Biochemist: The target is a TadE-like protein from Peptococcaceae, possibly just one domain of it: MAVLFVFIIHASWLYNNFQADRAARHGAVYLGTTNNYAKAKTVAENYLAKTQIFSRTKNVSVYWNGNSPACRVETSMKTFFPGIPKILNKNNPVWSKEVQIVKEAVAPGENRYINPSEYNWR

The starting design is a 68-residue minibinder: SEKIKKILIKLAKIYTKISKRFILKHAEEERRWNKENGGSDKIVEKNLKEQLEFLKIVFKIVIKIIEN

The predicted pose of the binder on its target:
Amino acid sequence: MAVLFVFIIHASWLYNNFQADRAARHGAVYLGTTNNYAKAKTVAENYLAKTQIFSRTKNVSVYWNGNSPACRVETSMKTFFPGIPKILNKNNPVWSKEVQIVKEAVAPGENRYINPSEYNWR
Amino acid sequence: SEKIKKILIKLAKIYTKISKRFILKHAEEERRWNKENGGSDKIVEKNLKEQLEFLKIVFKIVIKIIEN
């Protein structure tokens, strides 16, 4: 049972990494099409809430990087092994009580949305 | 049982190969996405290094469990 449990936790961690990347893409795409910061953030947060396993969202940031919309996602996953990493690798924080997952994605800038801020900042 | 240990070791090796392939393919896909959309690979490379190192640790843990 212990071997199966380790596989499940590690596979969940890989899965959460993948889903965090896709959540960031959803947020970036939504910002690029709508220029709605609050809704784009919510889109990414909702995606994470529906997909992540043993993980919680710490931060979702959406922003324009020049003409490219971007989204940064930070999540934290429970490992359930707070003591084991110290025994096997005393200096390895990856196998702590919680492990951080950070992903950032940019999306295509569409020409018709390159100037959404021209309508809003004035 | 030694038969069970051999089966579990084989499964651990298979899992490690599949996981490494997934890690490398995902990182490559992230690089391609970033290149196409003007993103930086700094986070991708950091995550790749951490994921590969963590996989080595997981394999060592699993082998230790099986042999005990």

How does it sit?

Structural biologist: Every structure and binding verdict here is computed, not measured. The binder lays two helices against the target. Helix 1 runs from target Phe7 and His10, past Leu14 and Phe18, to the charged Asp21 and Arg25. Helix 2 returns from the strand around target Glu104, across Trp13 and Leu88, to Val3. Each round makes replacements in the reference, the best binder so far.

Biochemist: The first round pairs Glu29Tyr with Ile61Lys. Glu29 forms a salt bridge with target Arg25, near Asp21, and Ile61 rests on target Ile84 and Leu88. True or false: the pair favors binding.

Structural biologist: False; it is predicted to disfavor binding. Tyr29 lies against Arg25, Lys61 finds no stable partner, and binder Phe22 loses its contacts. Losing the salt bridge or putting charge beside a greasy patch could each be responsible.

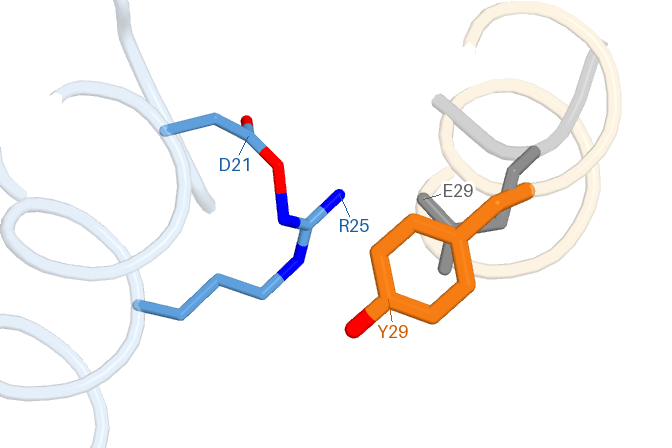
Glu29Tyr beside target Asp21 and Arg25, with the old side chain gray, the new one orange and target residues blue. Only one of the repeated predictions is pictured each time, with dashes for its possible hydrogen bonds; the description keeps to bonds found in a majority of the models.

Biochemist: Phe22 leans on target Leu14 and Phe18. Does Phe22Tyr leave affinity intact?

Structural biologist: No, predicted affinity drops. Tyr22 keeps only Phe18, and binder Asn37 and Asn47 lose contacts with target Val106 and Val102. The added hydroxyl may suit this nonpolar spot poorly.

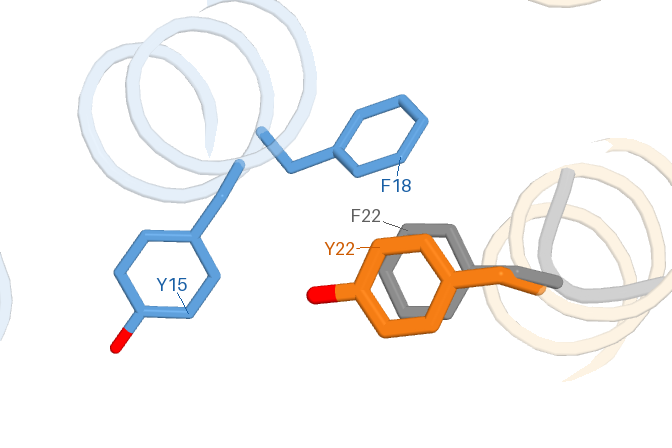
Phe22Tyr with target Tyr15 and Phe18, the old binder overlaid on the new pose.

Biochemist: Ile61 covers target Ile84 and Leu88. Would Ile61Leu outcompete the reference?

Structural biologist: Plausibly not; they look evenly matched in the predictions. Leucine keeps both partners and adds target Val6, apparently an equivalent hydrophobic fit. Ile61 stays.

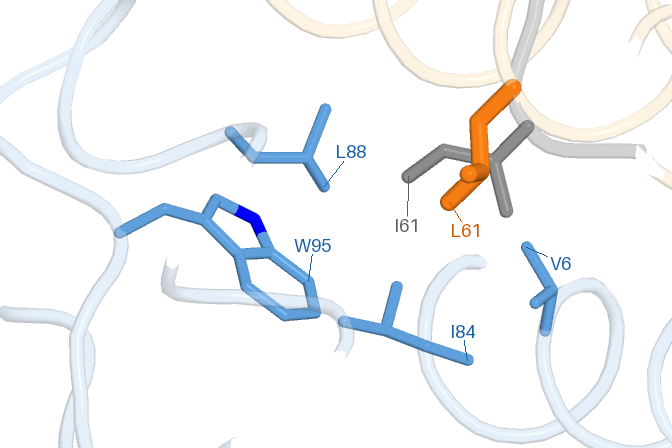
Ile61Leu among target Val6, Ile84, Leu88 and Trp95.

Biochemist: Glu30 forms a salt bridge with target Lys103 and presses against Asp21, a like charge. Does Glu30Met bind less well?

Structural biologist: No, it is predicted to bind better and becomes the reference. Met30 lies along target Asp21 and Arg25. Binder His26 now hydrogen-bonds to Asp21 and touches Arg22, while Glu29 no longer crowds Asp21. Relieving repulsion probably outweighs losing the salt bridge and binder Phe22's contacts.

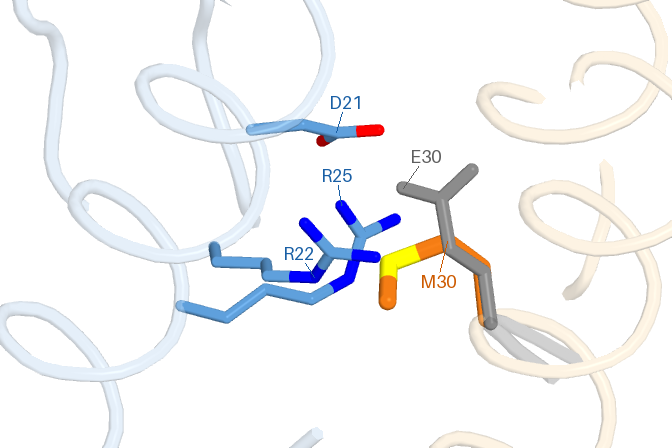
Glu30Met with target Asp21, Arg22 and Arg25, the old binder overlaid on the new pose.

Biochemist: Ile23 contacts target Leu14, and Ile43 grazes target Glu104. How would Ile23Thr with Ile43Val change engagement?

Structural biologist: Modelled engagement is about unchanged, so neither is kept. Thr23 only brushes Leu14 and Phe18, and Val43 still grazes Glu104. Neither isoleucine seems to bear much load here.

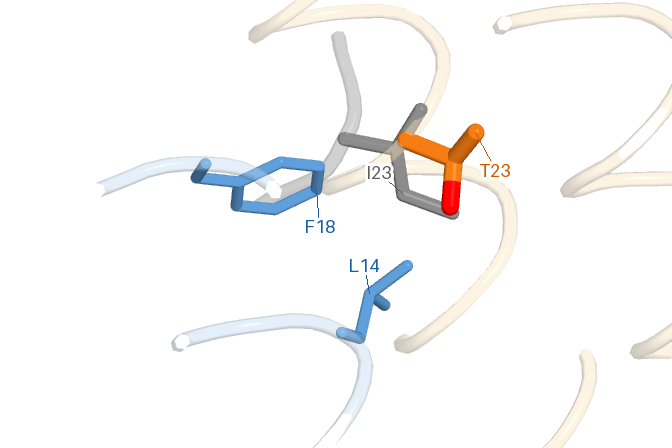
Ile23Thr near target Leu14 and Phe18.

Biochemist: His26 sits against target Phe18, Asp21 and Arg22, hydrogen-bonding to the charged pair. True or false: His26Met favors binding.

Structural biologist: False; the prediction is weaker binding. The pose shifts, and Met26 retains only Phe18. Binder Phe22 regains its contacts and Glu29 pairs with target Arg25, but that apparently cannot make up for a ring that both packs and hydrogen-bonds.

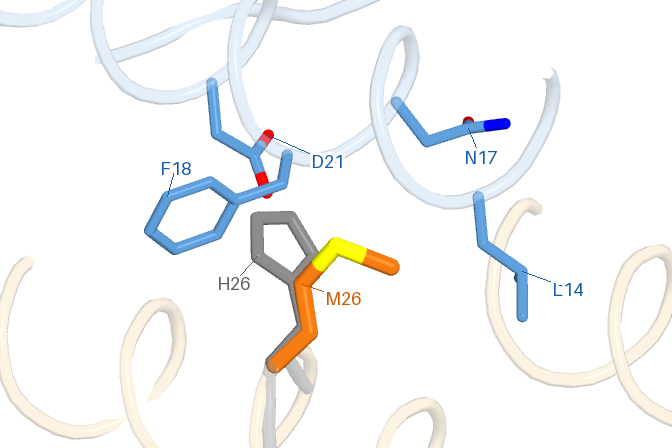
His26Met with target Leu14, Asn17, Phe18 and Asp21, the old binder overlaid on the new pose.

Biochemist: Ala12 just reaches target Phe7, and Glu50 has no regular partner. Does Ala12Trp with Glu50Asp leave affinity intact?

Structural biologist: No, computed affinity drops sharply. Trp12 spreads over target Val3, Val6 and Phe7, while Asp50 stays free. Binder Tyr15 loses its hydrogen bond to the Phe7 backbone, and His26 and Glu29 lose contacts with target Arg22. Tryptophan's bulk may unseat helix 1, though Asp50 could contribute.

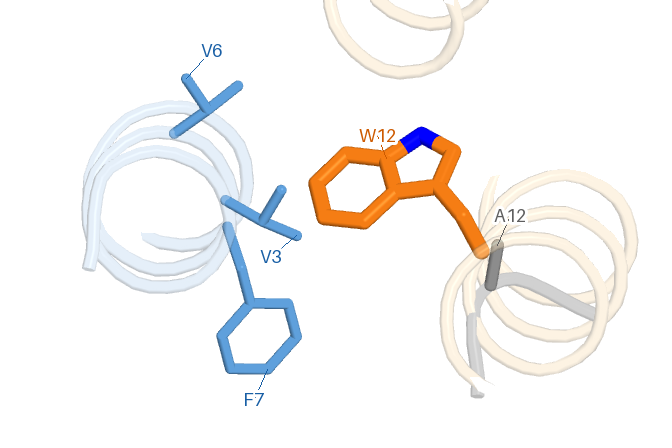
Ala12Trp against target Val3, Val6 and Phe7.

Biochemist: Back to His26, with its grip on target Phe18, Asp21 and Arg22. Would His26Gln outcompete the reference?

Structural biologist: No, it is expected to lose by a wide margin. Gln26 keeps Phe18 and a hydrogen bond to Asp21, but the pose moves. It lets go of Arg22, as does binder Glu29, and Met30 leaves target Arg25. Hydrogen bonding without the ring seems insufficient.

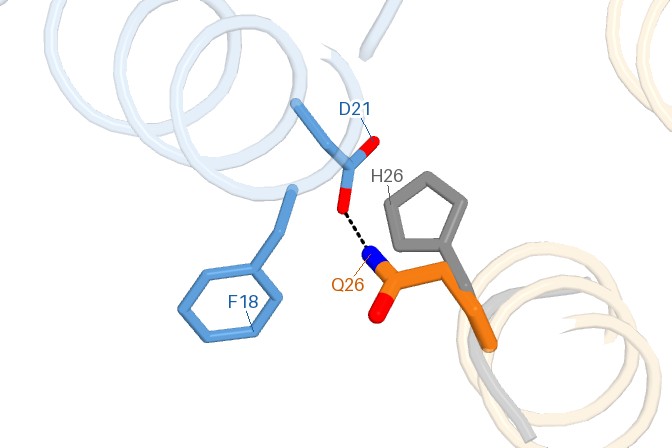
His26Gln with target Phe18 and Asp21, the old binder overlaid on the new pose.

Biochemist: Arg32 makes no lasting contact with the target. Does Arg32Gln bind less well?

Structural biologist: No, about as well in the model. Gln32 is also unengaged, which probably explains the tie, although binder Asn34 gains a hydrogen bond to target Arg25. Arg32 stays.

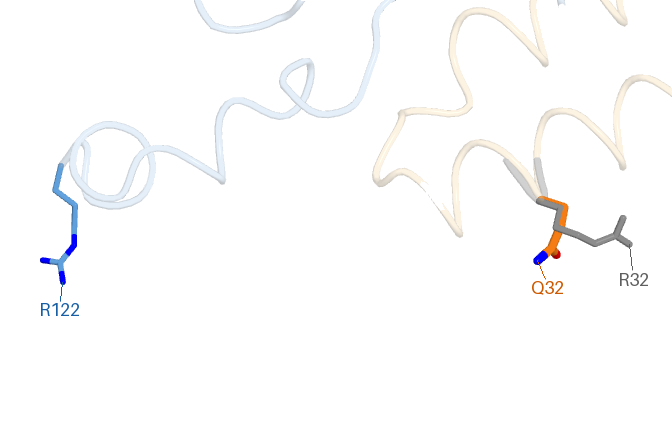
Arg32Gln shown with target Arg122.

Biochemist: Binder Tyr15 lies against target Phe7 and His10, hydrogen-bonding to His10 and the backbone of Phe7 and Ala11. How would Tyr15Phe change engagement?

Structural biologist: It weakens predicted engagement. The ring keeps its packing partners, but those hydrogen bonds vanish, suggesting that the hydroxyl helps anchor helix 1.

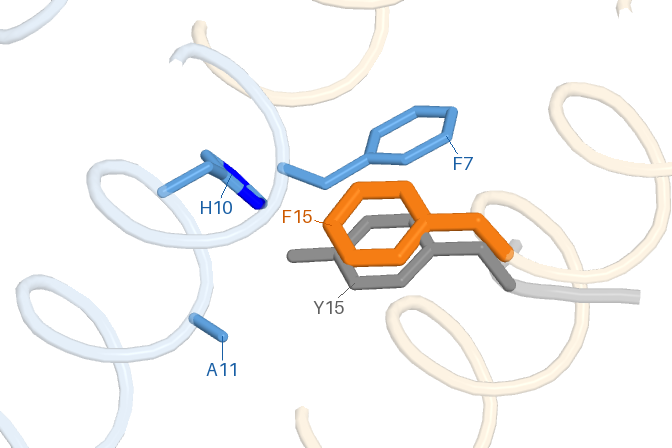
Tyr15Phe beside target Phe7, His10 and Ala11.

Biochemist: Glu50 is unpartnered, while Phe54 rests on target His10 and Trp13. True or false: Glu50Leu with Phe54Asn favors binding.

Structural biologist: False; predicted binding is essentially unaffected, and the reference stands. Leu50 stays out of contact. Asn54 keeps Trp13, leaves His10 and hydrogen-bonds to the backbone of target Leu88, perhaps an even trade.

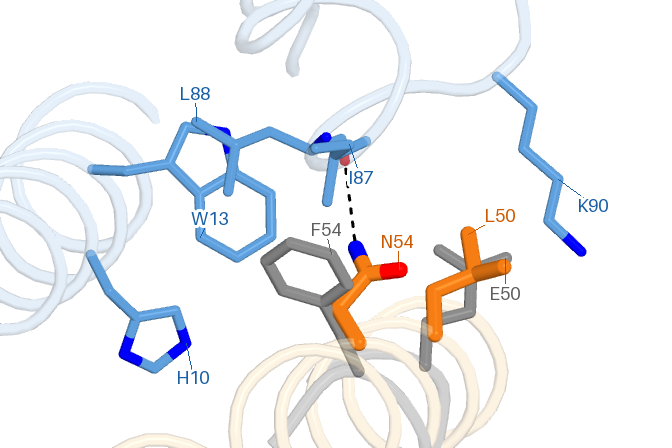
Phe54Asn and Glu50Leu with target His10, Trp13, Ile87, Leu88 and Lys90.

Biochemist: Val58 nestles against target His10. Does Val58Tyr leave affinity intact?

Structural biologist: No, modelled affinity falls steeply. Tyr58 touches target Val6, Phe7 and His10 and adds backbone hydrogen bonds. Yet binder Phe54 loses His10, and Val62 and Ile65 lose target Val3. The large ring probably props helix 2 away from the surface.

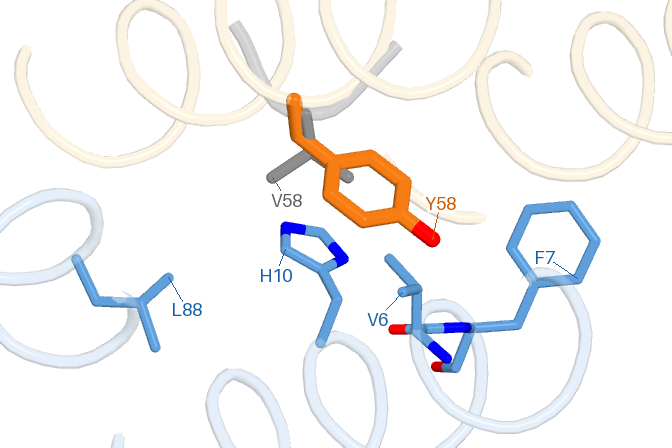
Val58Tyr among target Val6, Phe7, His10 and Leu88.

Biochemist: Leu11 only skims target Phe7. Would Leu11Trp outcompete the reference?

Structural biologist: Plausibly not; the predictions are about level. Trp11 also merely skims Phe7, so this edge position seems to accommodate bulk without using it. Leu11 stays.

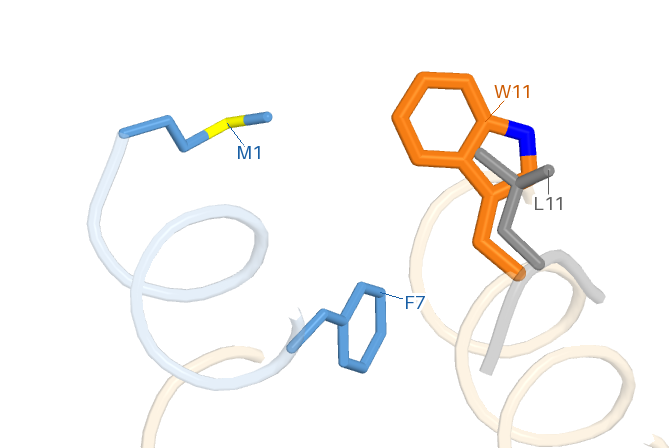
Leu11Trp near target Met1 and Phe7.

Biochemist: In the reference, Glu29 forms a salt bridge with target Arg22, and Ile43 grazes target Glu104. Does Glu29Asp with Ile43Met bind less well?

Structural biologist: Yes, less well by prediction. Neither new residue holds a contact. Aspartate is probably too short to reach Arg22, though Met43 may share the blame.

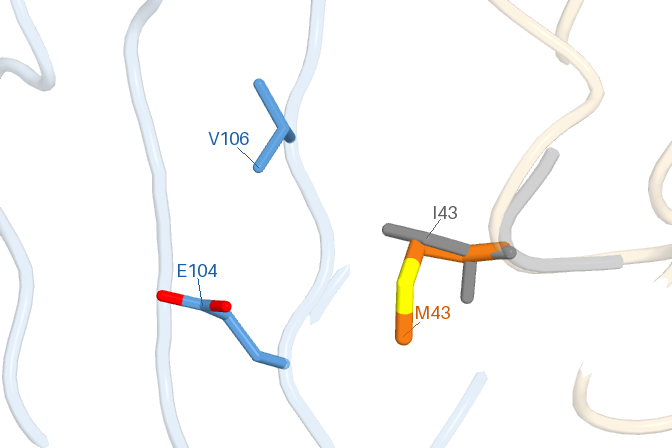
Ile43Met near target Glu104 and Val106.

Biochemist: Phe54 contacts target His10 and Trp13, and Val62 contacts target Val3, Val6 and Phe7. How would Phe54Met with Val62Ala change engagement?

Structural biologist: It strengthens computed engagement, and this becomes the reference. Met54 keeps only Trp13, and Ala62 only Phe7. Binder Ala12 settles onto Phe7, and Asn34 hydrogen-bonds to target Arg25. Slimmer side chains may let the helices seat better, but neither replacement can be credited alone.

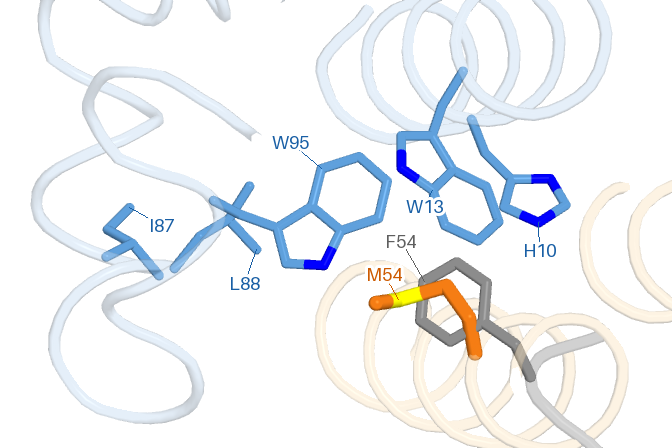
Phe54Met with target His10, Trp13, Ile87, Leu88 and Trp95.

Biochemist: His26 now touches target Phe18, Asp21 and Arg22 and hydrogen-bonds to Asp21, while Ile61 touches target Leu88. True or false: His26Tyr with Ile61Asn favors binding.

Structural biologist: True, as predicted, and both enter the reference. Tyr26 preserves those contacts and adds a hydrogen bond to the Phe18 backbone. Asn61 lies against target Ile87, and binder Ile43 gains target Ala105. Another polar ring at 26 is an appealing explanation, but Asn61's share is unknown.

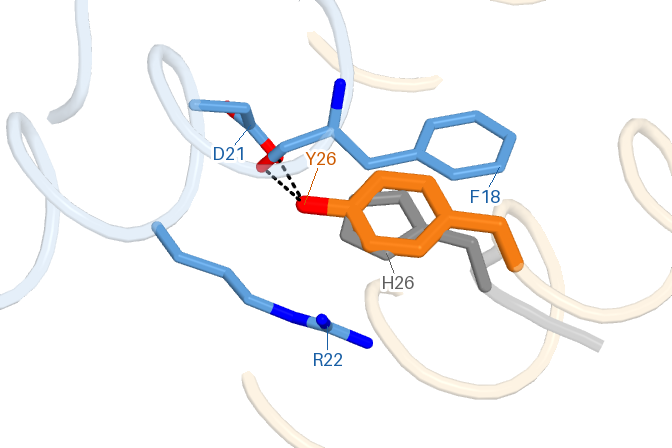
His26Tyr with target Phe18, Asp21 and Arg22.

Biochemist: Tyr26 spans target Phe18, Asp21 and Arg22, and Ile43 sits on target Ala105 and Val106. Does Tyr26Asn with Ile43Lys leave affinity intact?

Structural biologist: No, predicted affinity plunges. Asn26 keeps Phe18 and hydrogen-bonds to Arg22 but loses Asp21. Lys43 trades its packing for a salt bridge with target Glu104, and binder Trp33, Asn47 and Gln51 each lose contacts. Removing the ring fits the earlier losses at 26, though lysine may also hurt.

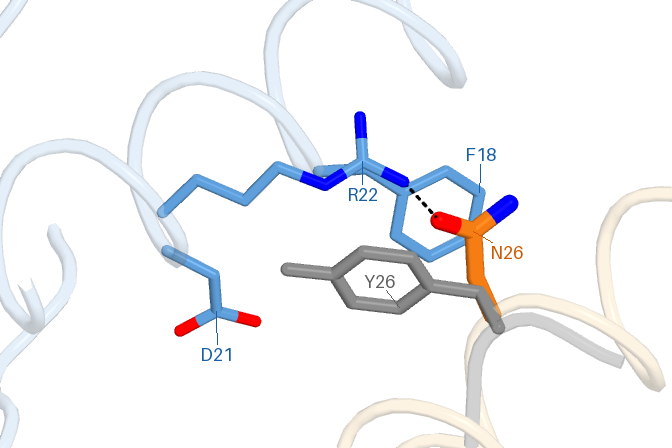
Tyr26Asn with target Phe18, Asp21 and Arg22.

Biochemist: Tyr26 holds that same patch, and Met54 now contacts target Trp13, Leu88 and Asn89. Would Tyr26Glu with Met54Leu outcompete the reference?

Structural biologist: No, it is expected to lose badly. Glu26 keeps Phe18 and forms a salt bridge with target Arg22, but brings negative charge close to Asp21. Leu54 retains only Trp13. Repulsion, the missing ring and reduced packing could all contribute.

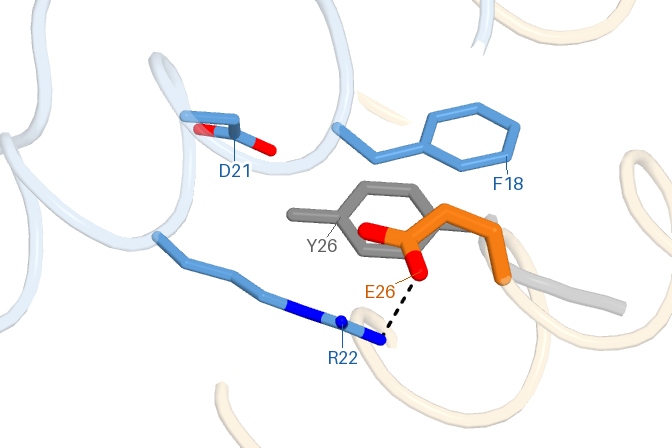
Tyr26Glu with target Phe18, Asp21 and Arg22.

Biochemist: Which design comes out best overall?

Structural biologist: The one carrying His26Tyr, Glu30Met, Phe54Met, Ile61Asn and Val62Ala. It is predicted to bind far better than the start, with a confidently modelled interface. Its sequence is: SEKIKKILIKLAKIYTKISKRFILKYAEEMRRWNKENGGSDKIVEKNLKEQLEMLKIVFKNAIKIIEN

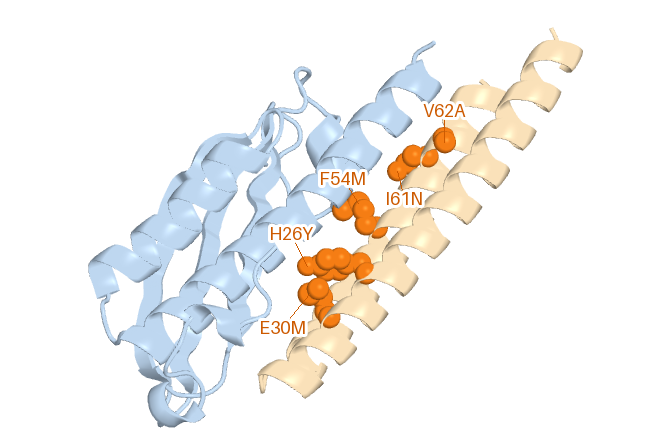
The final complex, with the target pale blue, the binder pale orange and side chains that differ from the start as orange spheres.

Biochemist: So what does this target want from a binder?

Structural biologist: On helix 1, the predictions favor polar rings that pack and hydrogen-bond together: Tyr15 against target Phe7 and His10, and tyrosine or histidine at 26 against target Phe18, Asp21 and Arg22. They prefer neutral methionine at 30, which lies beside Trp33 on target Arg25, and seem to favor glutamate at 29, long enough to reach Arg22.

On helix 2, they favor modest side chains: Met54 by target Trp13, Val58 on His10 and Ala62 on Phe7, with Ile43 covering target Ala105 and Val106. Position 61 accepts isoleucine, leucine or asparagine. The support for Met54, Asn61, Ala62 and Tyr26 comes from paired replacements.

The predictions argue against acids crowding target Asp21, ringless residues at 26, tyrosine at 22, and bulk at 58 and probably 12. Extra contacts at one position seem to help little when they cost the neighbors theirs.